# A minibinder against a Streptomyces SMP-30/Gluconolaconase/LRE-like region

A proline ends the target chain, offering its nonpolar ring at one edge of the binding site. The target is an SMP-30/Gluconolaconase/LRE-like region from Streptomyces, and the rest of the site is a leucine patch bordered by acidic residues and an arginine.

Target sequence: MDERVYCGDEGHLVRPTPGRVYVRLAGGPLDGQLLDITNLPDQERTDGVLLATDRGLFGVGGRALYSPSGTDPDNTFLWDGDTP

Starting minibinder, 92 residues: QRYRLRSVAPQSPDPDPDRFVARLRGNRVSVRDRRSGRTLVLDLDELVRLLNGATLSIPFSPDITIHVSVFKRGNRVRVVIVVDGVVFLLRN

In silico complex, binder last:
Amino acid sequence: MDERVYCGDEGHLVRPTPGRVYVRLAGGPLDGQLLDITNLPDQERTDGVLLATDRGLFGVGGRALYSPSGTDPDNTFLWDGDTP
Amino acid sequence: QRYRLRSVAPQSPDPDPDRFVARLRGNRVSVRDRRSGRTLVLDLDELVRLLNGATLSIPFSPDITIHVSVFKRGNRVRVVIVVDGVVFLLRN
């Protein structure tokens, strides 16, 4: 099964790299993509990340907020909503 | 960096990423314009009650609009401020 890693560019397919740590993005415009959190600071691993994407509510220049799942925080970040 | 943040296009012709400072302290959300010394102050509880995922666009000056979004999940509150191409993620 081919899995897509979030990279900010919609036309570029990036596959998971062995030895890296990923979470799955659930819901929202990036649903089903993997996010590389290997070097993500602990604060952001707790608080969430804002990910640029043009697939969200605000289109080009918009962002989607994803933060750890309450039930499966080590594997899943849930969509909280979009911002400009 | 594994991901990239893309900002809303700057409203100023020569934007300065250090012009604005945003903070969340207690129930106070503030955005200070270091150029003018002016500060926008917002009440966090009121923002949570009114917005619940929506975005509020506040005219700050003739050429600057401040965009505020608030996201609450359980006890966690995140405030996102977008102003002149700069993005702040604030948390309680």
């Amino acid at each position: 099964m081919d899995e897509r890693v979030y990279c900010g560019d919609e036309g570029h397919l990036v596959r998971p790299t062995p030895g890296r740590v990923y979470v799955r993005l659930a819901g929202g415009p990036l649903d089903g993509q993997l996010l590389d959190i290997t070097n993500l600071p602990d604060q952001e691993r707790t608080d969430g990340v804002l990910l640029a994407t043009d697939r969200g509510l605000f289109g080009v220049g918009g962002r989607a907020l994803y933060s750890p799942s309450g039930t499966d925080p080590d594997n899943t970040f849930l969509w909280d909503g979009d911002t400009p | 960096q594994r991901y990239r943040l893309r900002s809303v296009a700057p409203q100023s012709p020569d934007p300065d990423p250090d012009r604005f400072v945003a903070r969340l302290r207690g129930n106070r959300v503030s955005v200070r314009d270091r150029r003018s010394g002016r500060t926008l102050v917002l009440d966090l509880d009121e923002l949570v009650r009114l917005l619940n995922g929506a975005t509020l666009s506040i005219p700050f000056s003739p050429d600057i609009t401040i965009h505020v979004s608030v996201f609450k999940r359980g006890n966690r509150v995140r405030v996102v401020i977008v102003v002149d191409g700069v993005v702040f993620l604030l948390r309680n």

All structures and binding outcomes here are computed predictions, with no experimental measurement behind them.

The binder approaches with a sheet. Its Phe71 and Val80 cover target Leu50, Leu65 and Thr83, while its Thr55 and His67 meet target Pro84. Binder arginines reach toward target Asp47 and Asp80.

## The sheet face and its surroundings

S69Y, in binder strand 6, sharply lowers predicted affinity relative to the start. The serine rests against target Thr83, whereas the tyrosine variant cannot be placed reliably on the target. There may be too little room here for a ring.

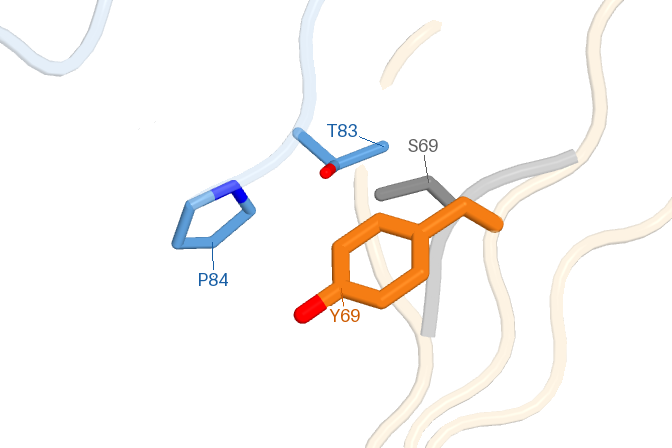
S69Y beside target Thr83 and Pro84, with the old side chain gray, the new one orange and target residues blue. Here and below, any dashes link polar atoms that lie close in one sampled model; the description keeps to bonds found in a majority of the models.

With V80T, in strand 7, predicted affinity is far lower. Valine lies against target Leu50 and Thr83, and threonine leaves the binding mode uncertain. The side chains are nearly the same size, so the likely cost is putting a hydroxyl where a methyl meets a nonpolar surface.

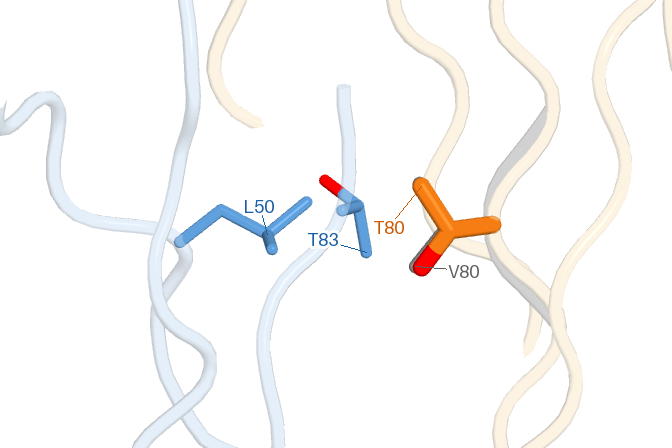
V80T laid onto the earlier design's pose, with target Leu50 and Thr83.

Q11A+L56V, in a loop and strand 5, increases predicted affinity and becomes the running best. Neither position makes a lasting target contact before or after. The binder shifts, however, and its Arg76 leaves the backbone of target Thr46 for a hydrogen bond to Ser67 and a salt bridge with Asp80. Binder Arg73 loses its bond to the Ser67 backbone. The benefit looks indirect and cannot be assigned to either replacement alone.

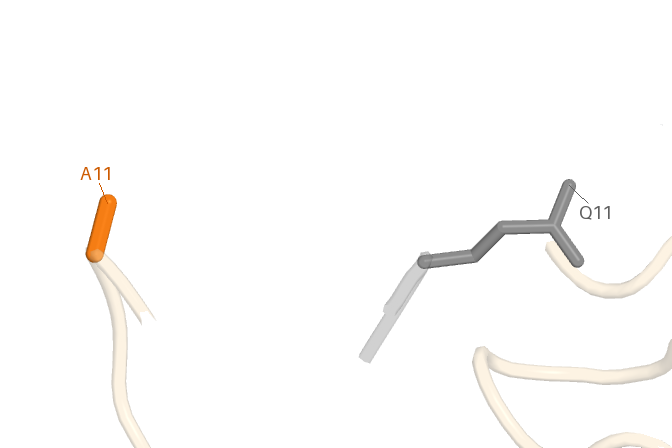
Q11A, with the old binder laid onto the new pose and no target residue near enough to draw.

V87T, in strand 8, decreases predicted affinity against this new running best. Threonine keeps valine's contact with target Arg63 and adds a hydrogen bond to it. That bond may not repay the cost of stripping water from the polar groups.

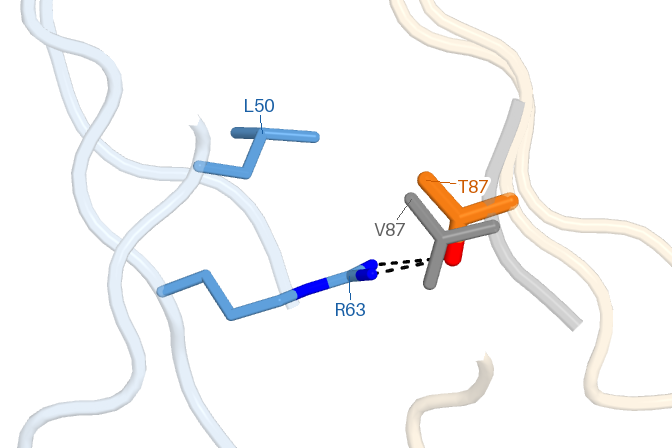
V87T with target Leu50 and Arg63.

## Around target Leu65 and the chain terminus

For F71Y, in strand 6, the decrease in predicted affinity is large. Phenylalanine nestles among target Leu65, Asp80, Gly81 and Thr83, and with tyrosine no dependable complex emerges. Only a hydroxyl is added, suggesting that the ring's tip has no space or suitable partner for one.

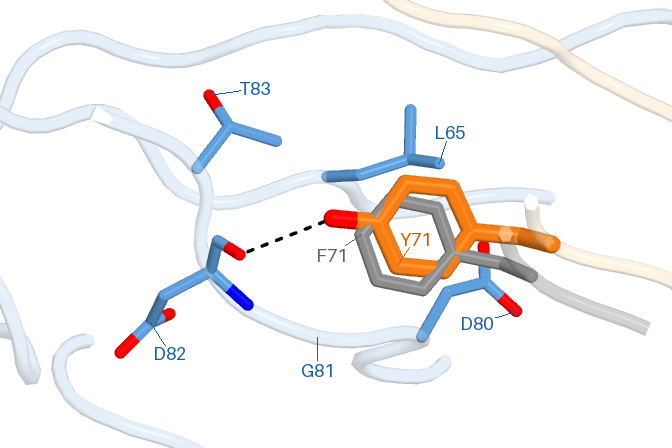
F71Y among target Leu65, Asp80, Gly81, Asp82 and Thr83.

Y3E+V80Y gives much lower predicted affinity. In the running best, the binder's loop residue Tyr3 lies along target Gln43, Glu44 and Asp47 and hydrogen bonds to Asp47. Glutamate, a poor match for that acidic stretch, loses these contacts. Binder Tyr80 keeps target Leu50 but trades Thr83 for Leu65. The binder moves, and its Arg78 takes over from Arg76 at target Ser67 and Asp80. Either replacement could be responsible.

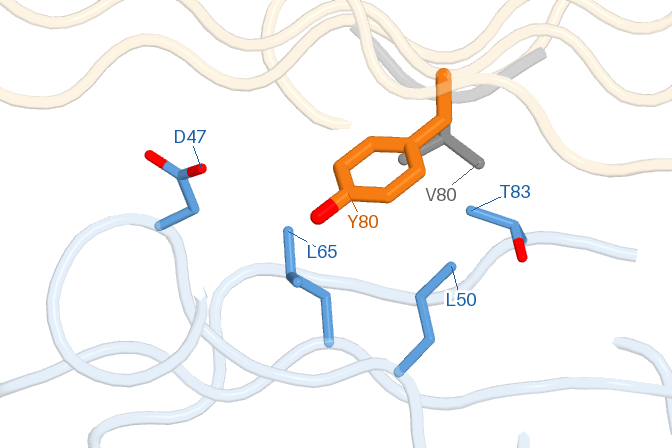
V80Y with target Asp47, Leu50, Leu65 and Thr83.

Y3L+F71I also decreases predicted affinity steeply. Both aromatic rings, one by target Asp47 and one by Leu65, give way to aliphatic side chains, and the binder has no well-defined placement. Hydrophobicity alone seems insufficient at one or both positions.

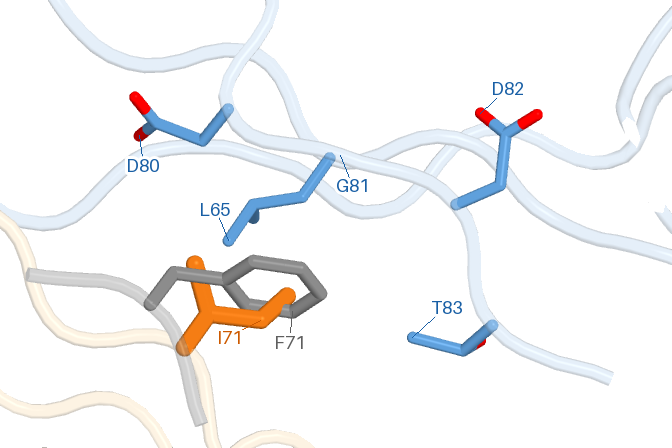
F71I with target Leu65, Asp80, Gly81, Asp82 and Thr83.

With T55F+S69N, in strands 5 and 6, predicted affinity is far lower. In the running best, Thr55 sits against target Pro84, and binder Ser69 only grazes target Asp82, Thr83 and Pro84. Enlarging both leaves no trustworthy arrangement, perhaps through crowding at the target's terminus, though their effects cannot be separated.

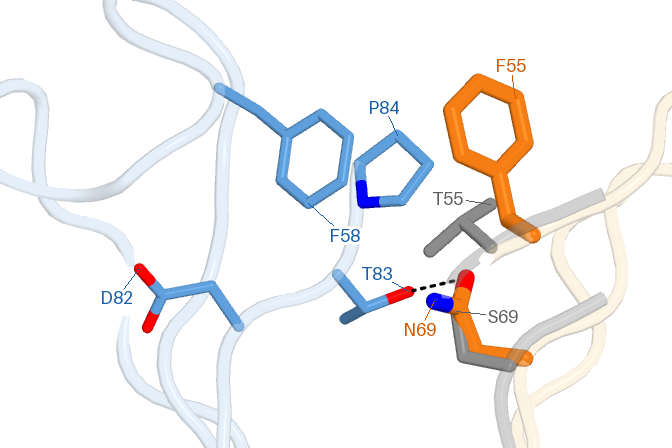
S69N and T55F near target Phe58, Asp82, Thr83 and Pro84.

## On either side of target Asp80

R76Y, in strand 7, lowers predicted affinity. Arginine hydrogen bonds to target Ser67 and forms a salt bridge with Asp80. Tyrosine touches and hydrogen bonds to both but carries no charge. The lost charge or the rigid ring might matter, but the contacts do not settle the cause.

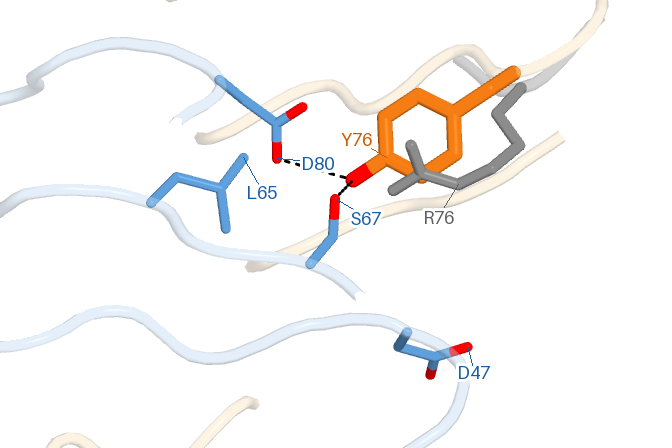
R76Y with target Asp47, Leu65, Ser67 and Asp80.

F71K brings a large decrease in predicted affinity. Lysine could in principle pair with target Asp80, yet no reliable complex is found. A flexible, charged chain is probably a poor substitute for a flat ring against target Leu65 and Gly81.

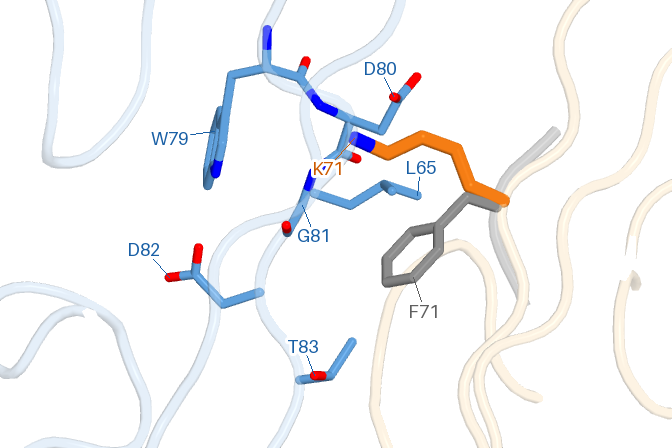
F71K laid onto the earlier design's pose, with target Leu65, Trp79, Asp80, Gly81, Asp82 and Thr83.

For F71Y+V87I, predicted affinity is again much lower. The original residues meet the target's Leu65 patch and Arg63 respectively, while the variant's placement is unresolved. F71Y alone produces a similar loss, so little can be learned about the isoleucine.

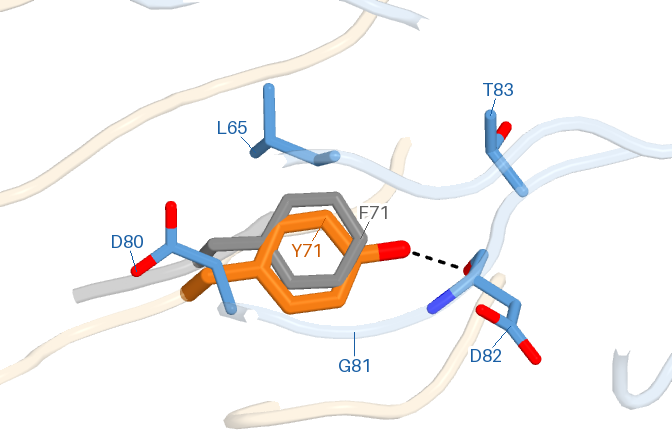
F71Y in the paired variant, with target Leu65, Asp80, Gly81, Asp82 and Thr83.

R73K+R76D, in strands 6 and 7, leaves predicted affinity about unchanged and is not carried forward. Binder Lys73 keeps the hydrogen bond to target Ser67 and the salt bridge with Asp80, but loses Leu78 and the Pro68 backbone. Binder Asp76 makes no persistent contact, while binder Arg91 gains a bond to the backbone of target Thr46. A positive charge at position 73 may be enough for target Asp80, which argues against charge loss alone explaining R76Y.

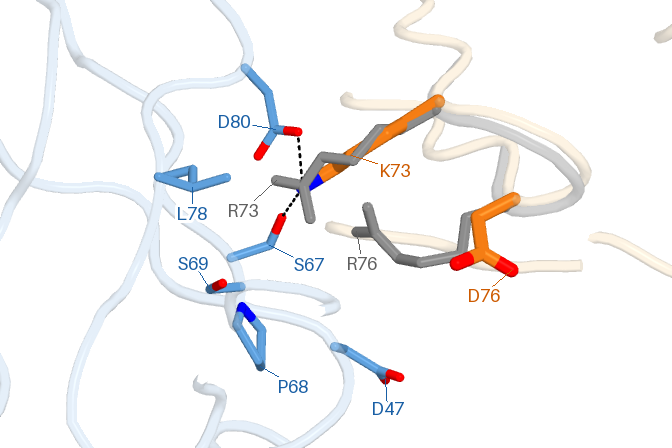
R73K and R76D with target Asp47, Ser67, Pro68, Ser69, Leu78 and Asp80.

S69E greatly decreases predicted affinity. Where serine brushes target Asp82, Thr83 and Pro84, glutamate leaves the binder without a settled position. Repulsion from this acidic tail may contribute, but greater size is the feature shared by every replacement tried here.

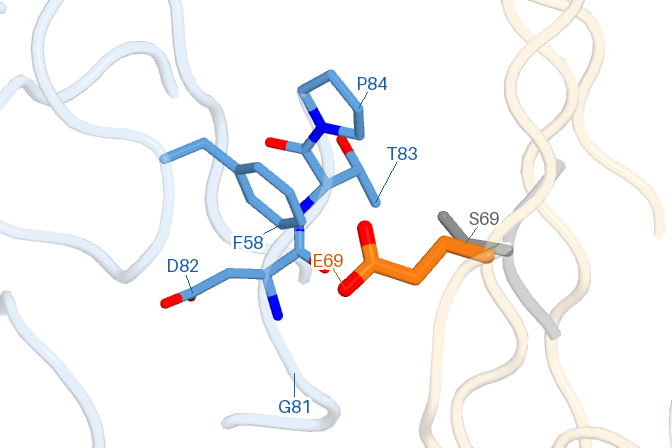
S69E laid onto the earlier design's pose, with target Phe58, Gly81, Asp82, Thr83 and Pro84.

## The loop after strand 1 and the sheet face

P15V, in the loop after strand 1, gives higher predicted affinity and joins Q11A+L56V in the running best. Neither proline nor valine holds a target contact. The binder shifts so that its Arg6 lies against target Glu44 and forms salt bridges with Glu44 and Asp47. Meanwhile its Leu5 leaves target Leu50, and its Arg76 releases target Ser67 and Asp80. Removing proline's backbone restraint may let the preceding strand settle differently.

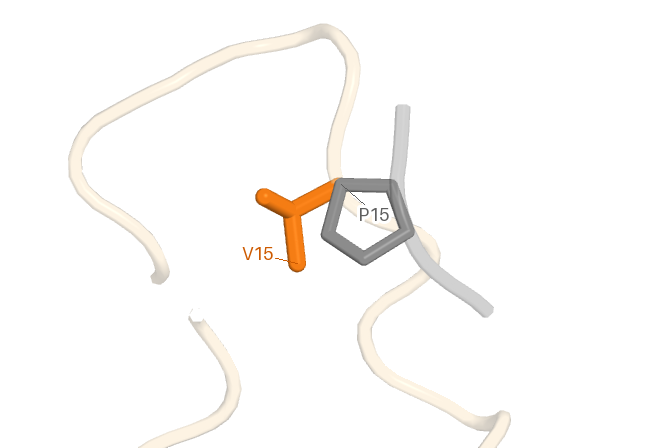
P15V, with no target residue close enough to be drawn.

With H67L+V87T, in strands 6 and 8, predicted affinity is far lower than in the new running best. Leucine keeps histidine's contact with target Pro84. Threonine hydrogen bonds to target Arg63, which valine only skims. The binder shifts, and its Arg6 loses the salt bridges to target Glu44 and Asp47. V87T is unfavorable alone in the earlier background, so the share due to H67L is unclear.

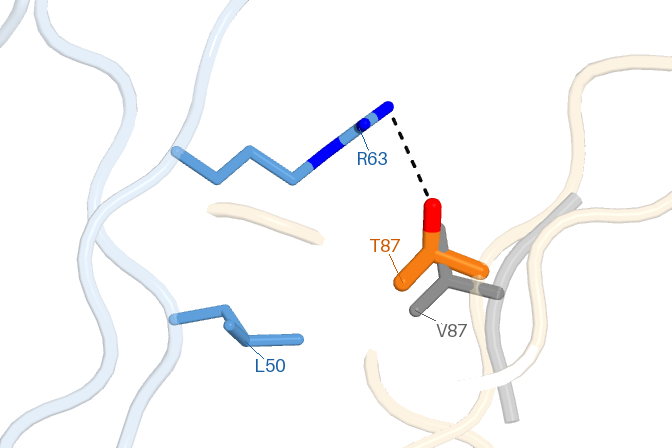
V87T in the paired variant, beside target Leu50 and Arg63.

V80F decreases predicted affinity. The ring retains target Leu50 and Thr83 and reaches Leu65, and binder Arg78 gains bonds to target Ser67 and Asp80. However, binder Arg6, Val8 and Ala9 lose their respective contacts with target Gly48, Leu50 and Arg63. Extra bulk in the middle plausibly pushes this neighboring segment away.

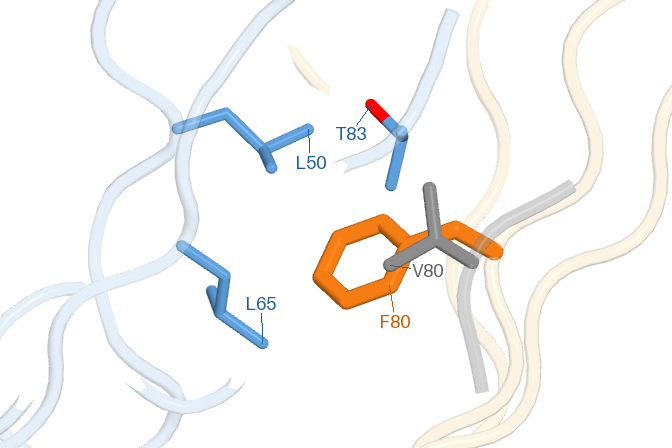
V80F with target Leu50, Leu65 and Thr83.

The loop replacements A9P+N27D lower predicted affinity. The backbone of binder Ala9 hydrogen bonds to target Arg63, and proline loses that bond. Binder position 27 has no stable contact in either form. The binder moves, gaining contacts with target Leu78 and Arg63 through other residues but losing its Arg6 salt bridges. A stiffer loop could explain this, although N27D may contribute.

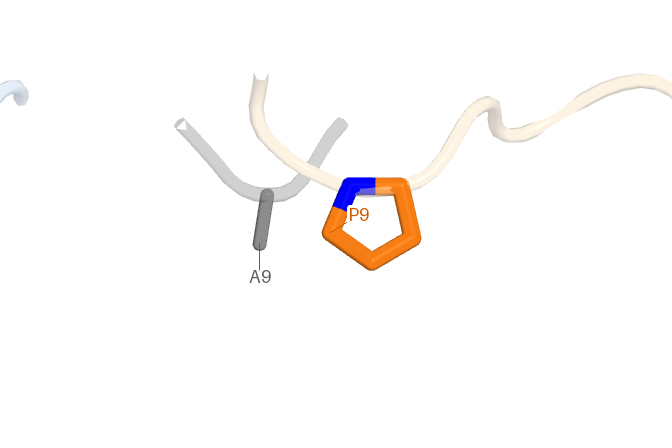
A9P, with no target residue within drawing range.

F71A makes predicted affinity far lower. Alanine still touches target Asp80 but loses Leu65, Gly81 and Thr83. The binder shifts, and its Arg6 lets go of target Glu44 and the Gly48 backbone. The ring appears both to fill this patch and to orient the binder.

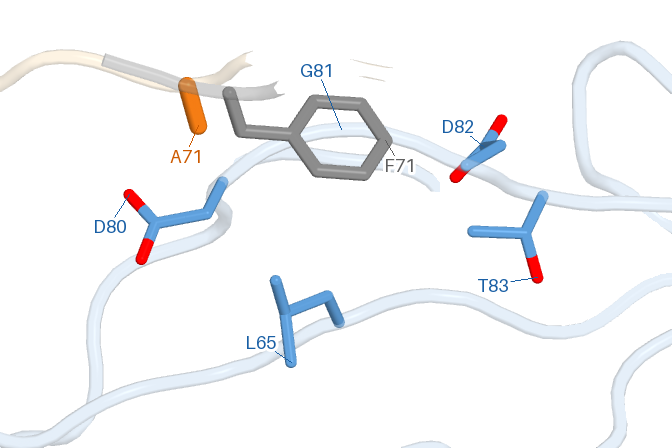
F71A among target Leu65, Asp80, Gly81, Asp82 and Thr83.

With the loop replacement P10I, predicted affinity is essentially unchanged, and the running best stays as it is. Both side chains make only glancing contact with target Arg63. The backbone bond from binder Ala9 to that arginine disappears, suggesting that it is dispensable.

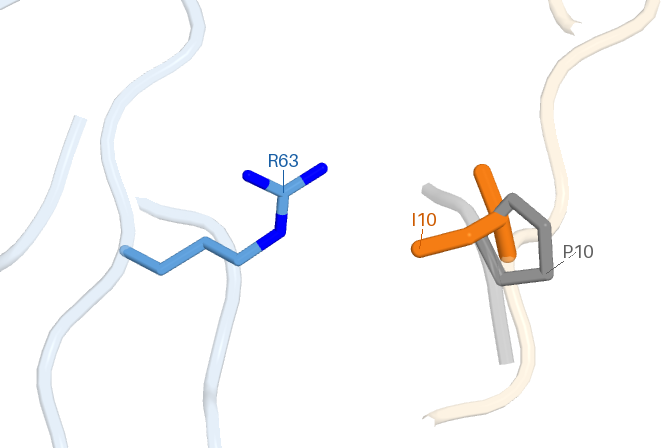
P10I beside target Arg63.

## The interface as a whole

The overall best design carries Q11A+P15V+L56V, and its predicted affinity is far higher than that of the start. Its interface is modelled with confidence, although none of the replaced residues steadily touches the target.

Final sequence: QRYRLRSVAPASPDVDPDRFVARLRGNRVSVRDRRSGRTLVLDLDELVRLLNGATVSIPFSPDITIHVSVFKRGNRVRVVIVVDGVVFLLRN

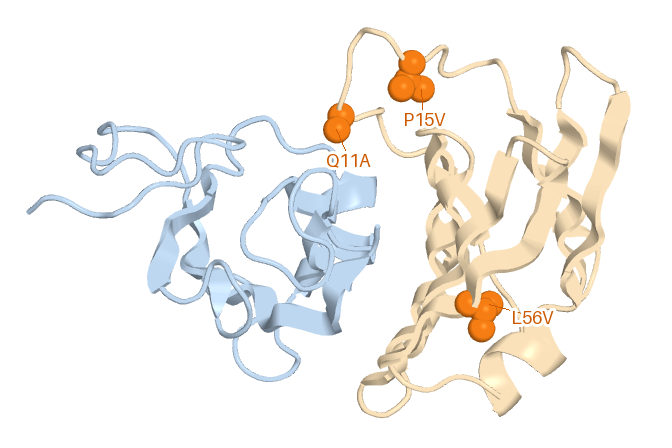
The final complex, with the target pale blue, the binder pale orange and side chains that differ from the start as orange spheres.

The predictions favor a closely fitted nonpolar center. That means phenylalanine at binder position 71, against target Leu65, Asp80, Gly81 and Thr83, and valine at position 80, against target Leu50 and Thr83. Beside them, a small serine is preferred at binder position 69, while binder Thr55 and His67, neither replaced on its own, cover target Pro84.

Around this center, the favored design meets target acids with positive side chains. Binder Arg6 pairs with target Glu44 and Asp47, Arg91 with Asp47, and Arg73 with Asp80, where lysine appears tolerable. Binder Arg78 holds the backbone of target Thr46 and Asp47.

The predictions disfavor hydroxyls at binder positions 71, 80 and 87, removal of the ring at 71, added bulk at 69 or 80, and tyrosine at 76. They favor keeping the center intact and varying residues outside the contact surface, where a replacement may improve how the whole binder sits.